The starting design is a nanobody (VHH) set against a polymerase nucleotidyl transferase domain-containing protein from Rhodospirillales.

Target: MHVDKVLPDELLKPLVSALAPKRVILFGSRARGDAHPDSDWDLLVILDDDAPPERLGWRARHEARKGFHRAVDIVACRESAFRARRDIAGTLPFAADSEGIVVYERE

Starting design: EVQLVESGGGLVQTGGSLRLSCTASGSLSSFNSMGWYRQVPGTQYELVAGITSRGITNYEDSVKGRFTISRDNAKNTLYLQMNSLKPEDTGMYYCAGTIRGRPNRSWGQGTQVTVSS

A model of the two together, with the target as the first chain:
């Protein structure tokens, strides 16, 4: 049996450590299967509703990815915001819920 | 570890049909997403059809309207219905999927599809 990874550990592990997410969802071309080798990694990070506001900010996202040298887009939202928008076409939560791959989920 | 086993490949004439099956050693419902990939020897794997946990499907342009991916959780089986087959559909077909909450993608051993003119 053959196994590979849809998301590099050098991106996922530091991201989980830095942001302590409930879930991480890979979406976009790499989730759809039509990515080129140089395509961005598109990630939606779902946080607990009680996560500090700064964890949603650009510094937190920068810190989470700083050791990763390829193009990556990280967007974070609280669980309640994700649930409120997952059925609204045109939003990132909708896209992630529709085509995304859950690559990490807290027990 | 979940194993995936494909079946249903074979030799068919142009215009014919085949139905590929993929069974999982664990529950198929634990897979976040699944898909069928194909490879012609000496080439890259290409996604033929995918299906998400919500049932959203996607297809390579060359197979749209001819192939249908589906999932039957009661039978623990992923299917690819292949109609109007063409010689360019010839290749080794693999079932692959990710388990929710992990970045790993598991692959089956493959089943050969050969379409004669």
């Amino acid at each position: 049996m053959h196994v590979d990874k849809v998301l590099p550990d050098e991106l996922l592990k530091p991201l989980v450590s830095a942001l302590a997410p409930k879930r991480v969802i890979l979406f976009g071309s790499r989730a759809r299967g039509d990515a080129h080798p140089d395509s961005d990694w598109d990630l939606l990070v779902i946080l607990d509703d009680d996560a500090p506001p700064e964890r949603l900010g650009w510094r937190a996202r920068h810190e989470a990815r700083k050791g990763f040298h390829r193009a990556v887009d990280i967007v974070a939202c609280r669980e309640s915001a994700f649930r409120a928008r997952r059925d609204i076409a045109g939003t990132l939560p909708f896209a992630a819920d529709s085509e995304g791959i859950v690559v990490y989920e807290r027990e | 570890e979940v194993q995936l086993v494909e079946s249903g490949g074979g030799l068919v004439q142009t215009g014919g049909s085949l139905r590929l099956s993929c069974t999982a050693s664990g529950s198929l419902s634990s897979f976040n997403s699944m898909g069928w990939y194909r490879q012609v020897p000496g080439t890259q794997y290409e996604l033929v059809a995918g299906i998400t946990s919500r049932g959203i499907t996607n297809y390579e342009d060359s197979v749209k309207g001819r192939f249908t991916i589906s999932r039957d959780n009661a039978k623990n089986t992923l299917y690819l219905q292949m109609n109007s087959l063409k010689p360019e559909d010839t290749g080794m077909y693999y079932c692959a999927g990710t388990i929710r909450g992990r970045p790993n993608r598991s692959w089956g051993q493959g089943t050969q599809v050969t379409v004669s003119s």

Numbering runs sequentially along each chain, without an antibody scheme. The binder's CDR3 and framework W107 lie along the target's N-terminal stretch and its I101–E105 strand, forming backbone hydrogen bonds with target H2, D4, V6 and V102. CDR1 meets target I101 and V102, and CDR2 reaches target D97. All structures and changes in binding here are computed predictions, unconfirmed by measurement.

Each trial mutates the parent, the best design so far, which is replaced only when a variant improves on it.

## Trial 1: I99Y/R102I/P103K/R105L

In CDR3, binder I99 and R102 only graze the target. Binder P103 rests on target K5 and L12, and binder R105 forms a salt bridge with target D4. Following these mutations, the complex shows greatly impaired predicted binding, with no reliable pose. Losing the salt bridge and placing lysine near target K5 could both hurt, but the four changes cannot be separated.

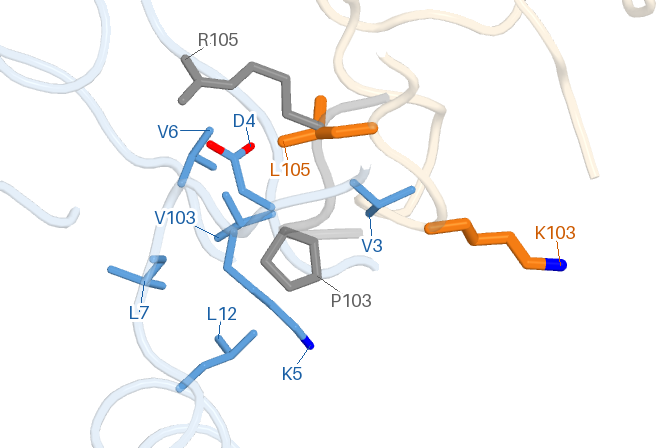
P103K/R105L overlaid on the parent's pose near target D4, K5, V6 and L12, with old side chains gray, new ones orange and target residues blue. Each close-up shows one of several predicted models, with close polar atoms joined by dashes; some don't hold up in repeat predictions, and the text doesn't count them.

## Trial 2: T98W

Binder T98, in CDR3, sits against target V6 and I101. The T98W variant is predicted to bind far less avidly than the parent and has no dependable placement. Tryptophan is probably too large for the space beside these aliphatic residues.

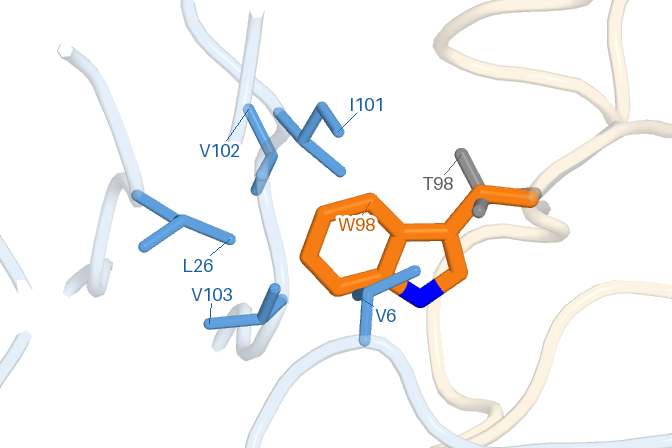
T98W overlaid on the parent's pose, with target V6, L26 and I101.

## Trial 3: R54G

Binder R54, in CDR2, forms a salt bridge with target D97. Following R54G, the modelled complex is much less stable, and its arrangement is uncertain. Glycine removes the charge pair and loosens the backbone, suggesting that arginine anchors this loop.

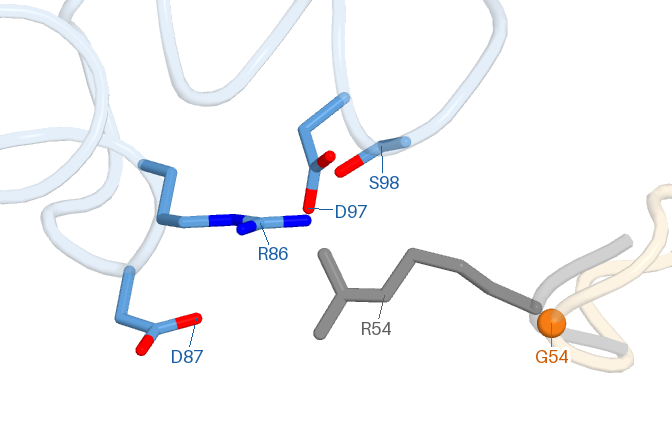
R54G overlaid on the parent's pose, with target R86, D87 and D97.

## Trial 4: R100Y

Binder R100, in CDR3, touches target V102 and pairs with target E105, but lies near the like-charged target R23. Predicted binding for R100Y versus the parent: stronger. Tyrosine contacts both V102 and E105 and hydrogen-bonds to the latter. Relief of repulsion from R23 probably outweighs the lost salt bridge. R100Y is carried forward.

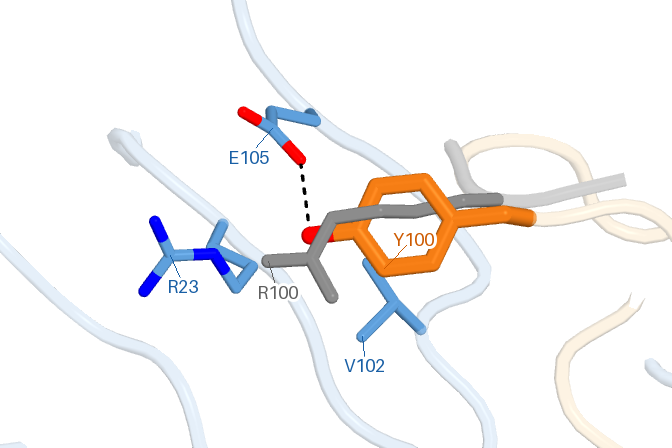
R100Y with target R23, V102 and E105.

## Trial 5: N32H/S33R/I56Y/S106F

In CDR1, binder N32 contacts target I101 and V102, while binder S33 skims I101. Binder I56 (CDR2) rests on target S98, and binder S106 (CDR3) brushes the target's N-terminus. The computed effect is favorable for binding, and all four mutations enter the parent.

Binder R33 now hydrogen-bonds to the backbone of target A31 and E99, and binder H32 to that of target G100. Binder Y56 stays on target S98, and F106 lies against target V3. Arginine's reach toward backbone carbonyls may help, though no single mutation can take the credit.

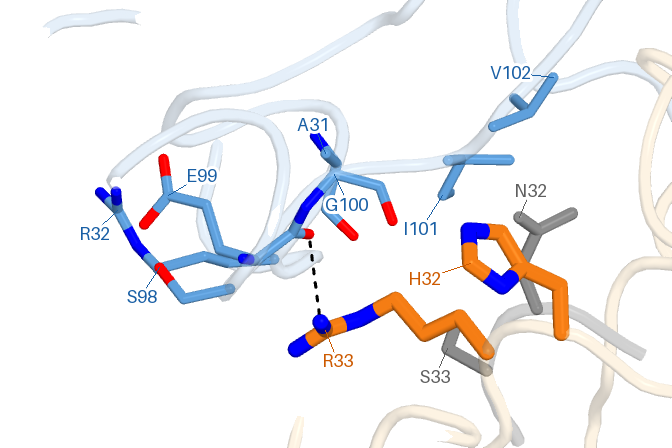
N32H/S33R with target A31, R32, E99, G100, I101 and V102.

## Trial 6: G101I

Binder G101, in CDR3, makes a backbone hydrogen bond with target V102. Following G101I, predicted binding is severely impaired. The bond survives and isoleucine reaches target Y104 and E105, but binder H32, Y100 and P103 lose contacts with target V102, R23 and L12, respectively. The added bulk seems to unsettle the surrounding fit.

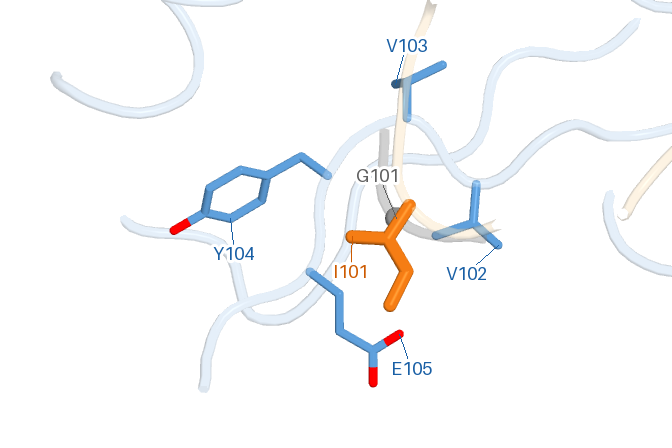
G101I with target V102, Y104 and E105.

## Trial 7: Y100E

Binder Y100 lies on target V102 and E105 and, in this parent, hydrogen-bonds to target R23. The Y100E variant is expected to bind far less avidly than the parent, with no trustworthy pose. Glutamate could pair with R23, but repulsion from E105 probably dominates.

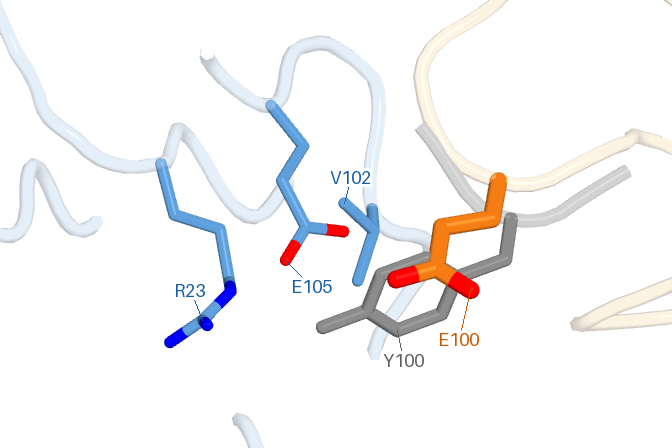
Y100E with target R23, V102 and E105.

## Trial 8: P103V

Binder P103 touches target L12 and V103 and shares a backbone hydrogen bond with target V6. Following P103V, the modelled complex is about equally stable. Valine keeps that bond and contacts target K5 and V103, so another compact nonpolar side chain apparently serves. The parent retains proline.

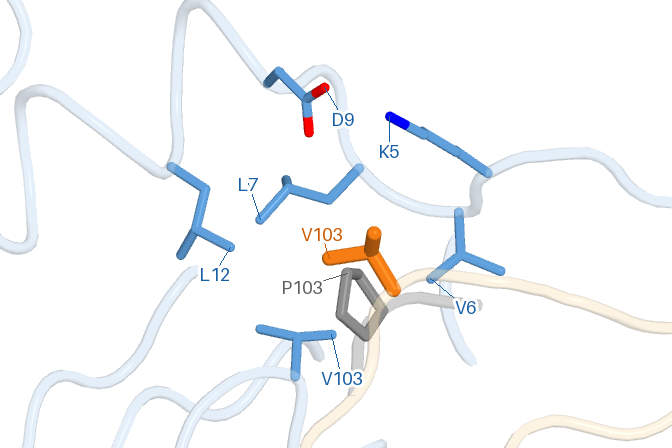
P103V with target K5, V6, L12 and V103.

## Trial 9: T52G

Binder T52, in CDR2, rests against target E99. Predicted binding for T52G versus the parent: stronger. Glycine itself only brushes target S98, but binder R54 gains a hydrogen bond to the backbone of target R86, and binder H32 gains one to that of target V102. Removing the side chain may let the loops settle more closely. T52G joins the parent.

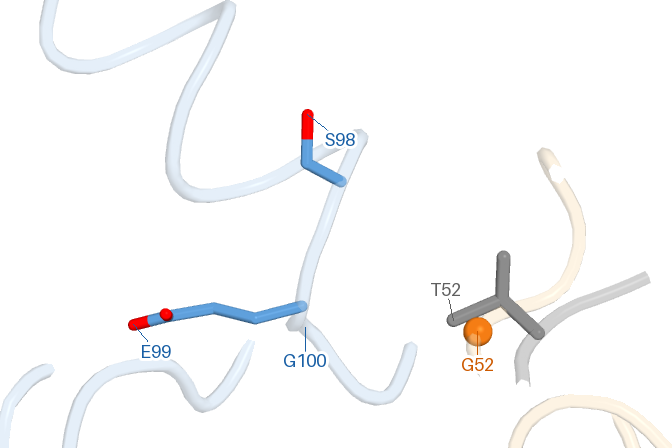
T52G with target S98, E99 and G100.

## Trial 10: R33G/S53Y/G101T/R105G

Binder R33 bonds to the backbone of target A31 and E99, binder G101 to that of target V102, and binder R105 pairs with target D4. Binder S53, in CDR2, has no lasting contact. The computed effect is strongly unfavorable for binding, and no convincing pose emerges. Losing both arginines or adding a side chain at binder position 101 could each account for this.

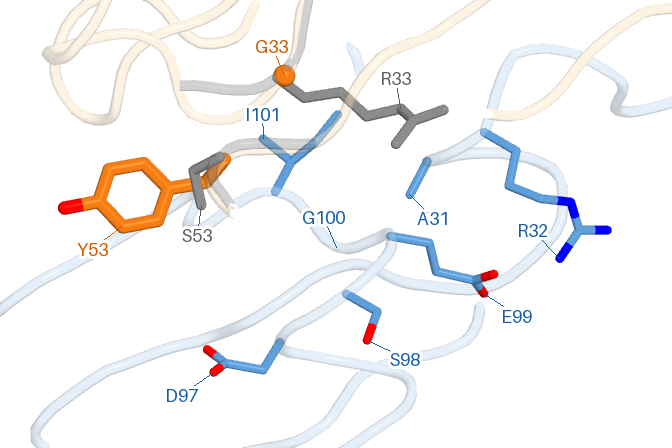
R33G/S53Y overlaid on the parent's pose, with target A31, R32, E99 and I101.

## Trial 11: N58G

Binder N58, in CDR2, lies against target R32. Following N58G, the complex shows sharply impaired predicted binding. Glycine holds no contact, binder L47 now meets target R32, and binder R54 loses its bond to target R86. Asparagine may brace CDR2, although these shifts hardly explain so large a drop.

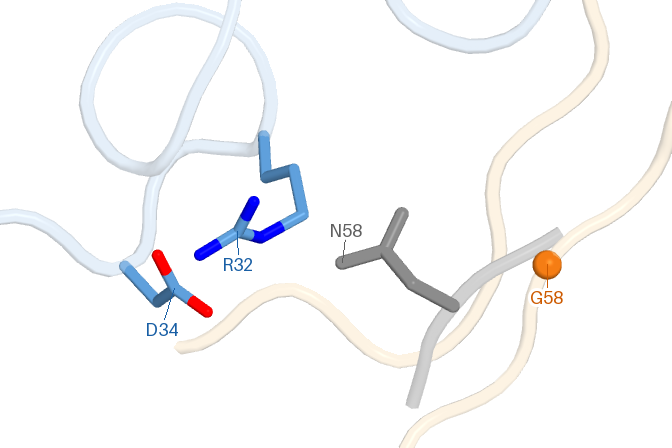
N58G with target R32 and D34.

## Trial 12: Y100S

Binder Y100 covers target V102 and hydrogen-bonds to target E105. The Y100S variant is predicted to bind about as well as the parent, which keeps tyrosine. Serine scarcely reaches either residue, and binder H32 also loses some contact. This suggests that being uncharged between target R23 and E105 matters more than having an aromatic ring.

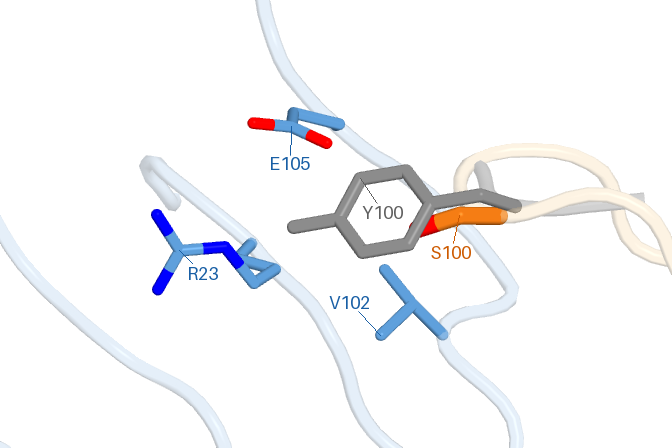
Y100S with target R23, V102 and E105.

## Trial 13: Y56L

Binder Y56 leans on target S98. Following Y56L, the modelled complex is about as stable as before. Leucine makes the same contact, so the ring and hydroxyl appear dispensable. Tyrosine stays in the parent.

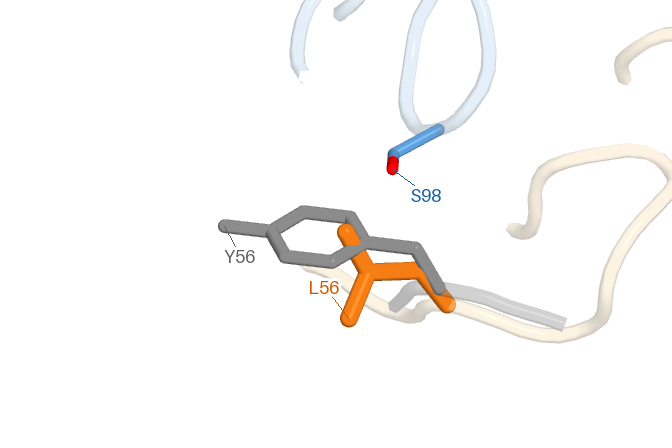
Y56L with target S98.

## Trial 14: S53Y/N58I/P103D/R105K

Binder S53 has no steady partner, while binder N58 touches target R32, P103 touches target L12 and V103, and R105 pairs with target D4. Predicted binding versus the parent: much weaker, with the pose unresolved. Aspartate is a poor match for the nonpolar patch at target L12 and V103, but the other mutations may contribute.

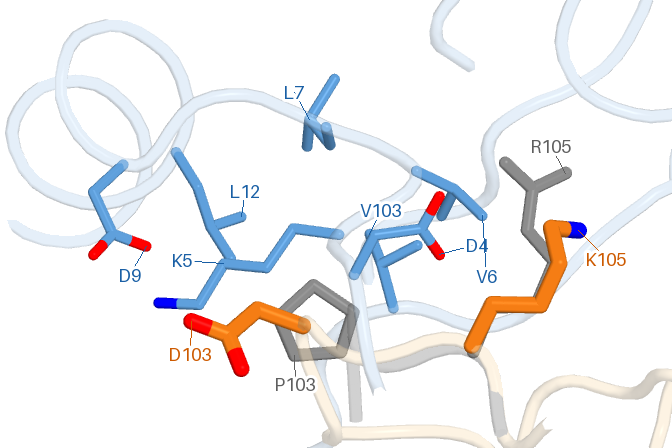
P103D/R105K overlaid on the parent's pose, with target D4, V6, L12 and V103.

## Trial 15: H32N/R33T/Y100R/R102L

Binder H32 and R33 contact target I101 and hydrogen-bond to the target backbone. Binder Y100 bonds to target E105, and binder R102 grazes target V102 and V103. The computed effect is unfavorable for binding.

Binder N32, T33 and L102 make only glancing contact. Binder R100 regains its salt bridge with target E105 but again sits near target R23. A looser CDR1 and renewed repulsion plausibly share the cost.

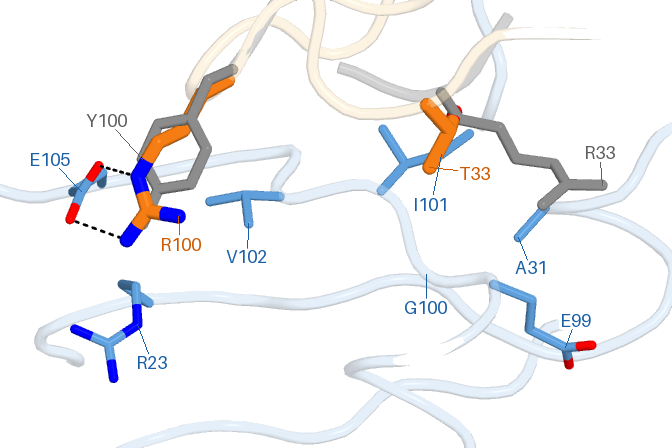
Y100R/R33T with target R23, A31, E99, I101 and E105.

## Trial 16: G52S/I99M/Y100H/R102K

Binder G52 skims target S98, binder I99 and R102 skim target V102, and binder Y100 bonds to target E105. Following these mutations, predicted binding is impaired.

Binder S52 and K102 add hydrogen bonds to the backbone of target S98 and V102, respectively, and binder H100 keeps the bond to target E105. However, binder H32 loses its hold on target I101 and V102. That loss may outweigh the new bonds, though its cause is not isolated.

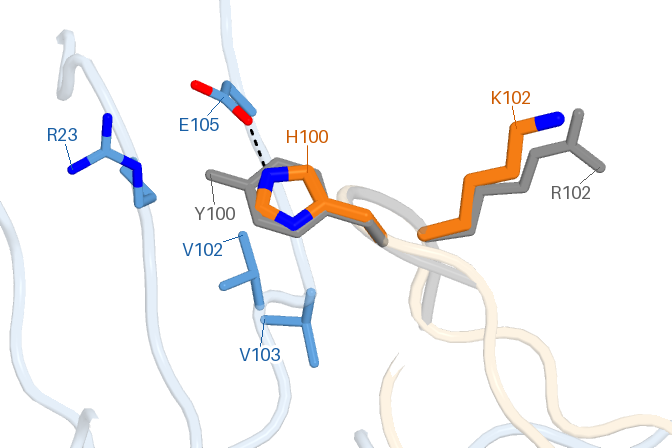
Y100H/R102K with target R23, V102, V103 and E105.

## Trial 17: G101L

Binder G101 meets target V102 backbone to backbone. The G101L variant is expected to bind far less avidly than the parent. Leucine keeps that bond and touches target V102, Y104 and E105, but binder H32 and R33 lose their hydrogen bonds to the target backbone. As with isoleucine, extra local packing seems to disturb the wider interface.

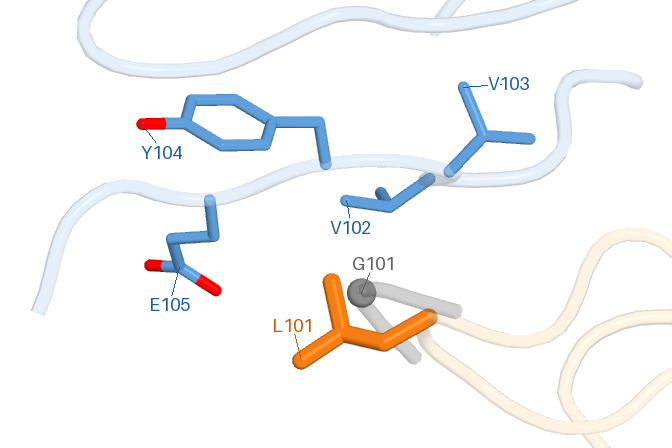
G101L with target V102, Y104 and E105.

## Trial 18: Y100R/P103A/N104L/F106S

Binder Y100 bonds to target E105, binder P103 rests on target L12 and V103, and binder N104 and F106 touch target V3. Following these mutations, the modelled complex is far less stable and lacks a credible pose. Renewed repulsion from target R23 and smaller side chains at binder positions 103 and 106 are possible causes, none tested alone here.

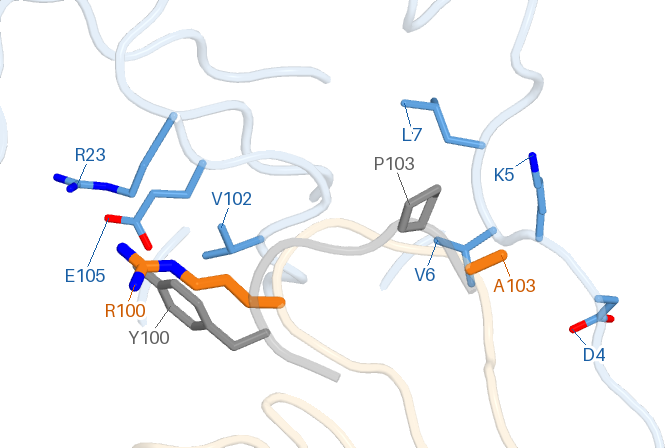
P103A/Y100R overlaid on the parent's pose, with target V6, R23, V102 and E105.

## The resulting design

The best design comes from trial 9 and carries N32H/S33R/T52G/I56Y/R100Y/S106F. It is predicted to bind far better than the starting design, with a confidently modelled interface.

Final design: EVQLVESGGGLVQTGGSLRLSCTASGSLSSFHRMGWYRQVPGTQYELVAGIGSRGYTNYEDSVKGRFTISRDNAKNTLYLQMNSLKPEDTGMYYCAGTIYGRPNRFWGQGTQVTVSS

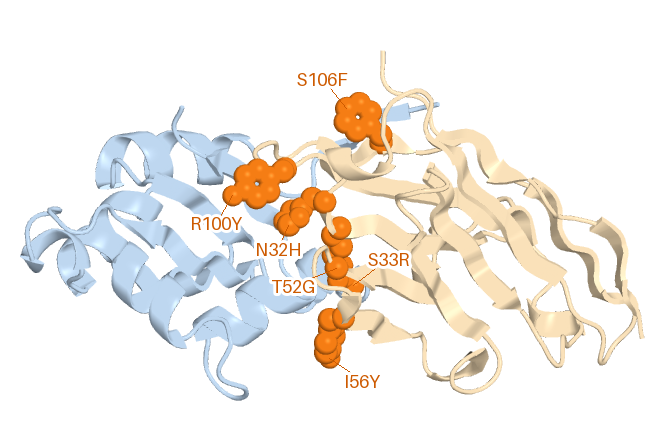
The final complex, with the target pale blue, the binder pale orange and the side chains changed from the start as orange spheres.

## What the target wants

The predictions favor a binder that follows the target's exposed backbone, with binder G101, P103, R105 and W107 bonding to target V102, V6, D4 and H2, respectively. Within CDR3, they favor glycine at 101, a compact nonpolar residue such as proline or valine at 103, and uncharged tyrosine or serine at 100. Binder R105 pairs with target D4, though it is never mutated alone.

In CDR2, they favor glycine at 52, arginine at 54 facing target D87 and D97, and asparagine at 58 against target R32. Position 56 accepts tyrosine or leucine. In CDR1, histidine at 32 and arginine at 33 supply hydrogen bonds to the target backbone, but their support, like that for binder F106, comes only from combined mutations.

The predictions disfavor tryptophan at binder position 98, bulk at 101, either charge at 100, and trimming 54 or 58 to glycine. New contacts seem worthwhile only when the existing backbone bonds and CDR1 packing survive.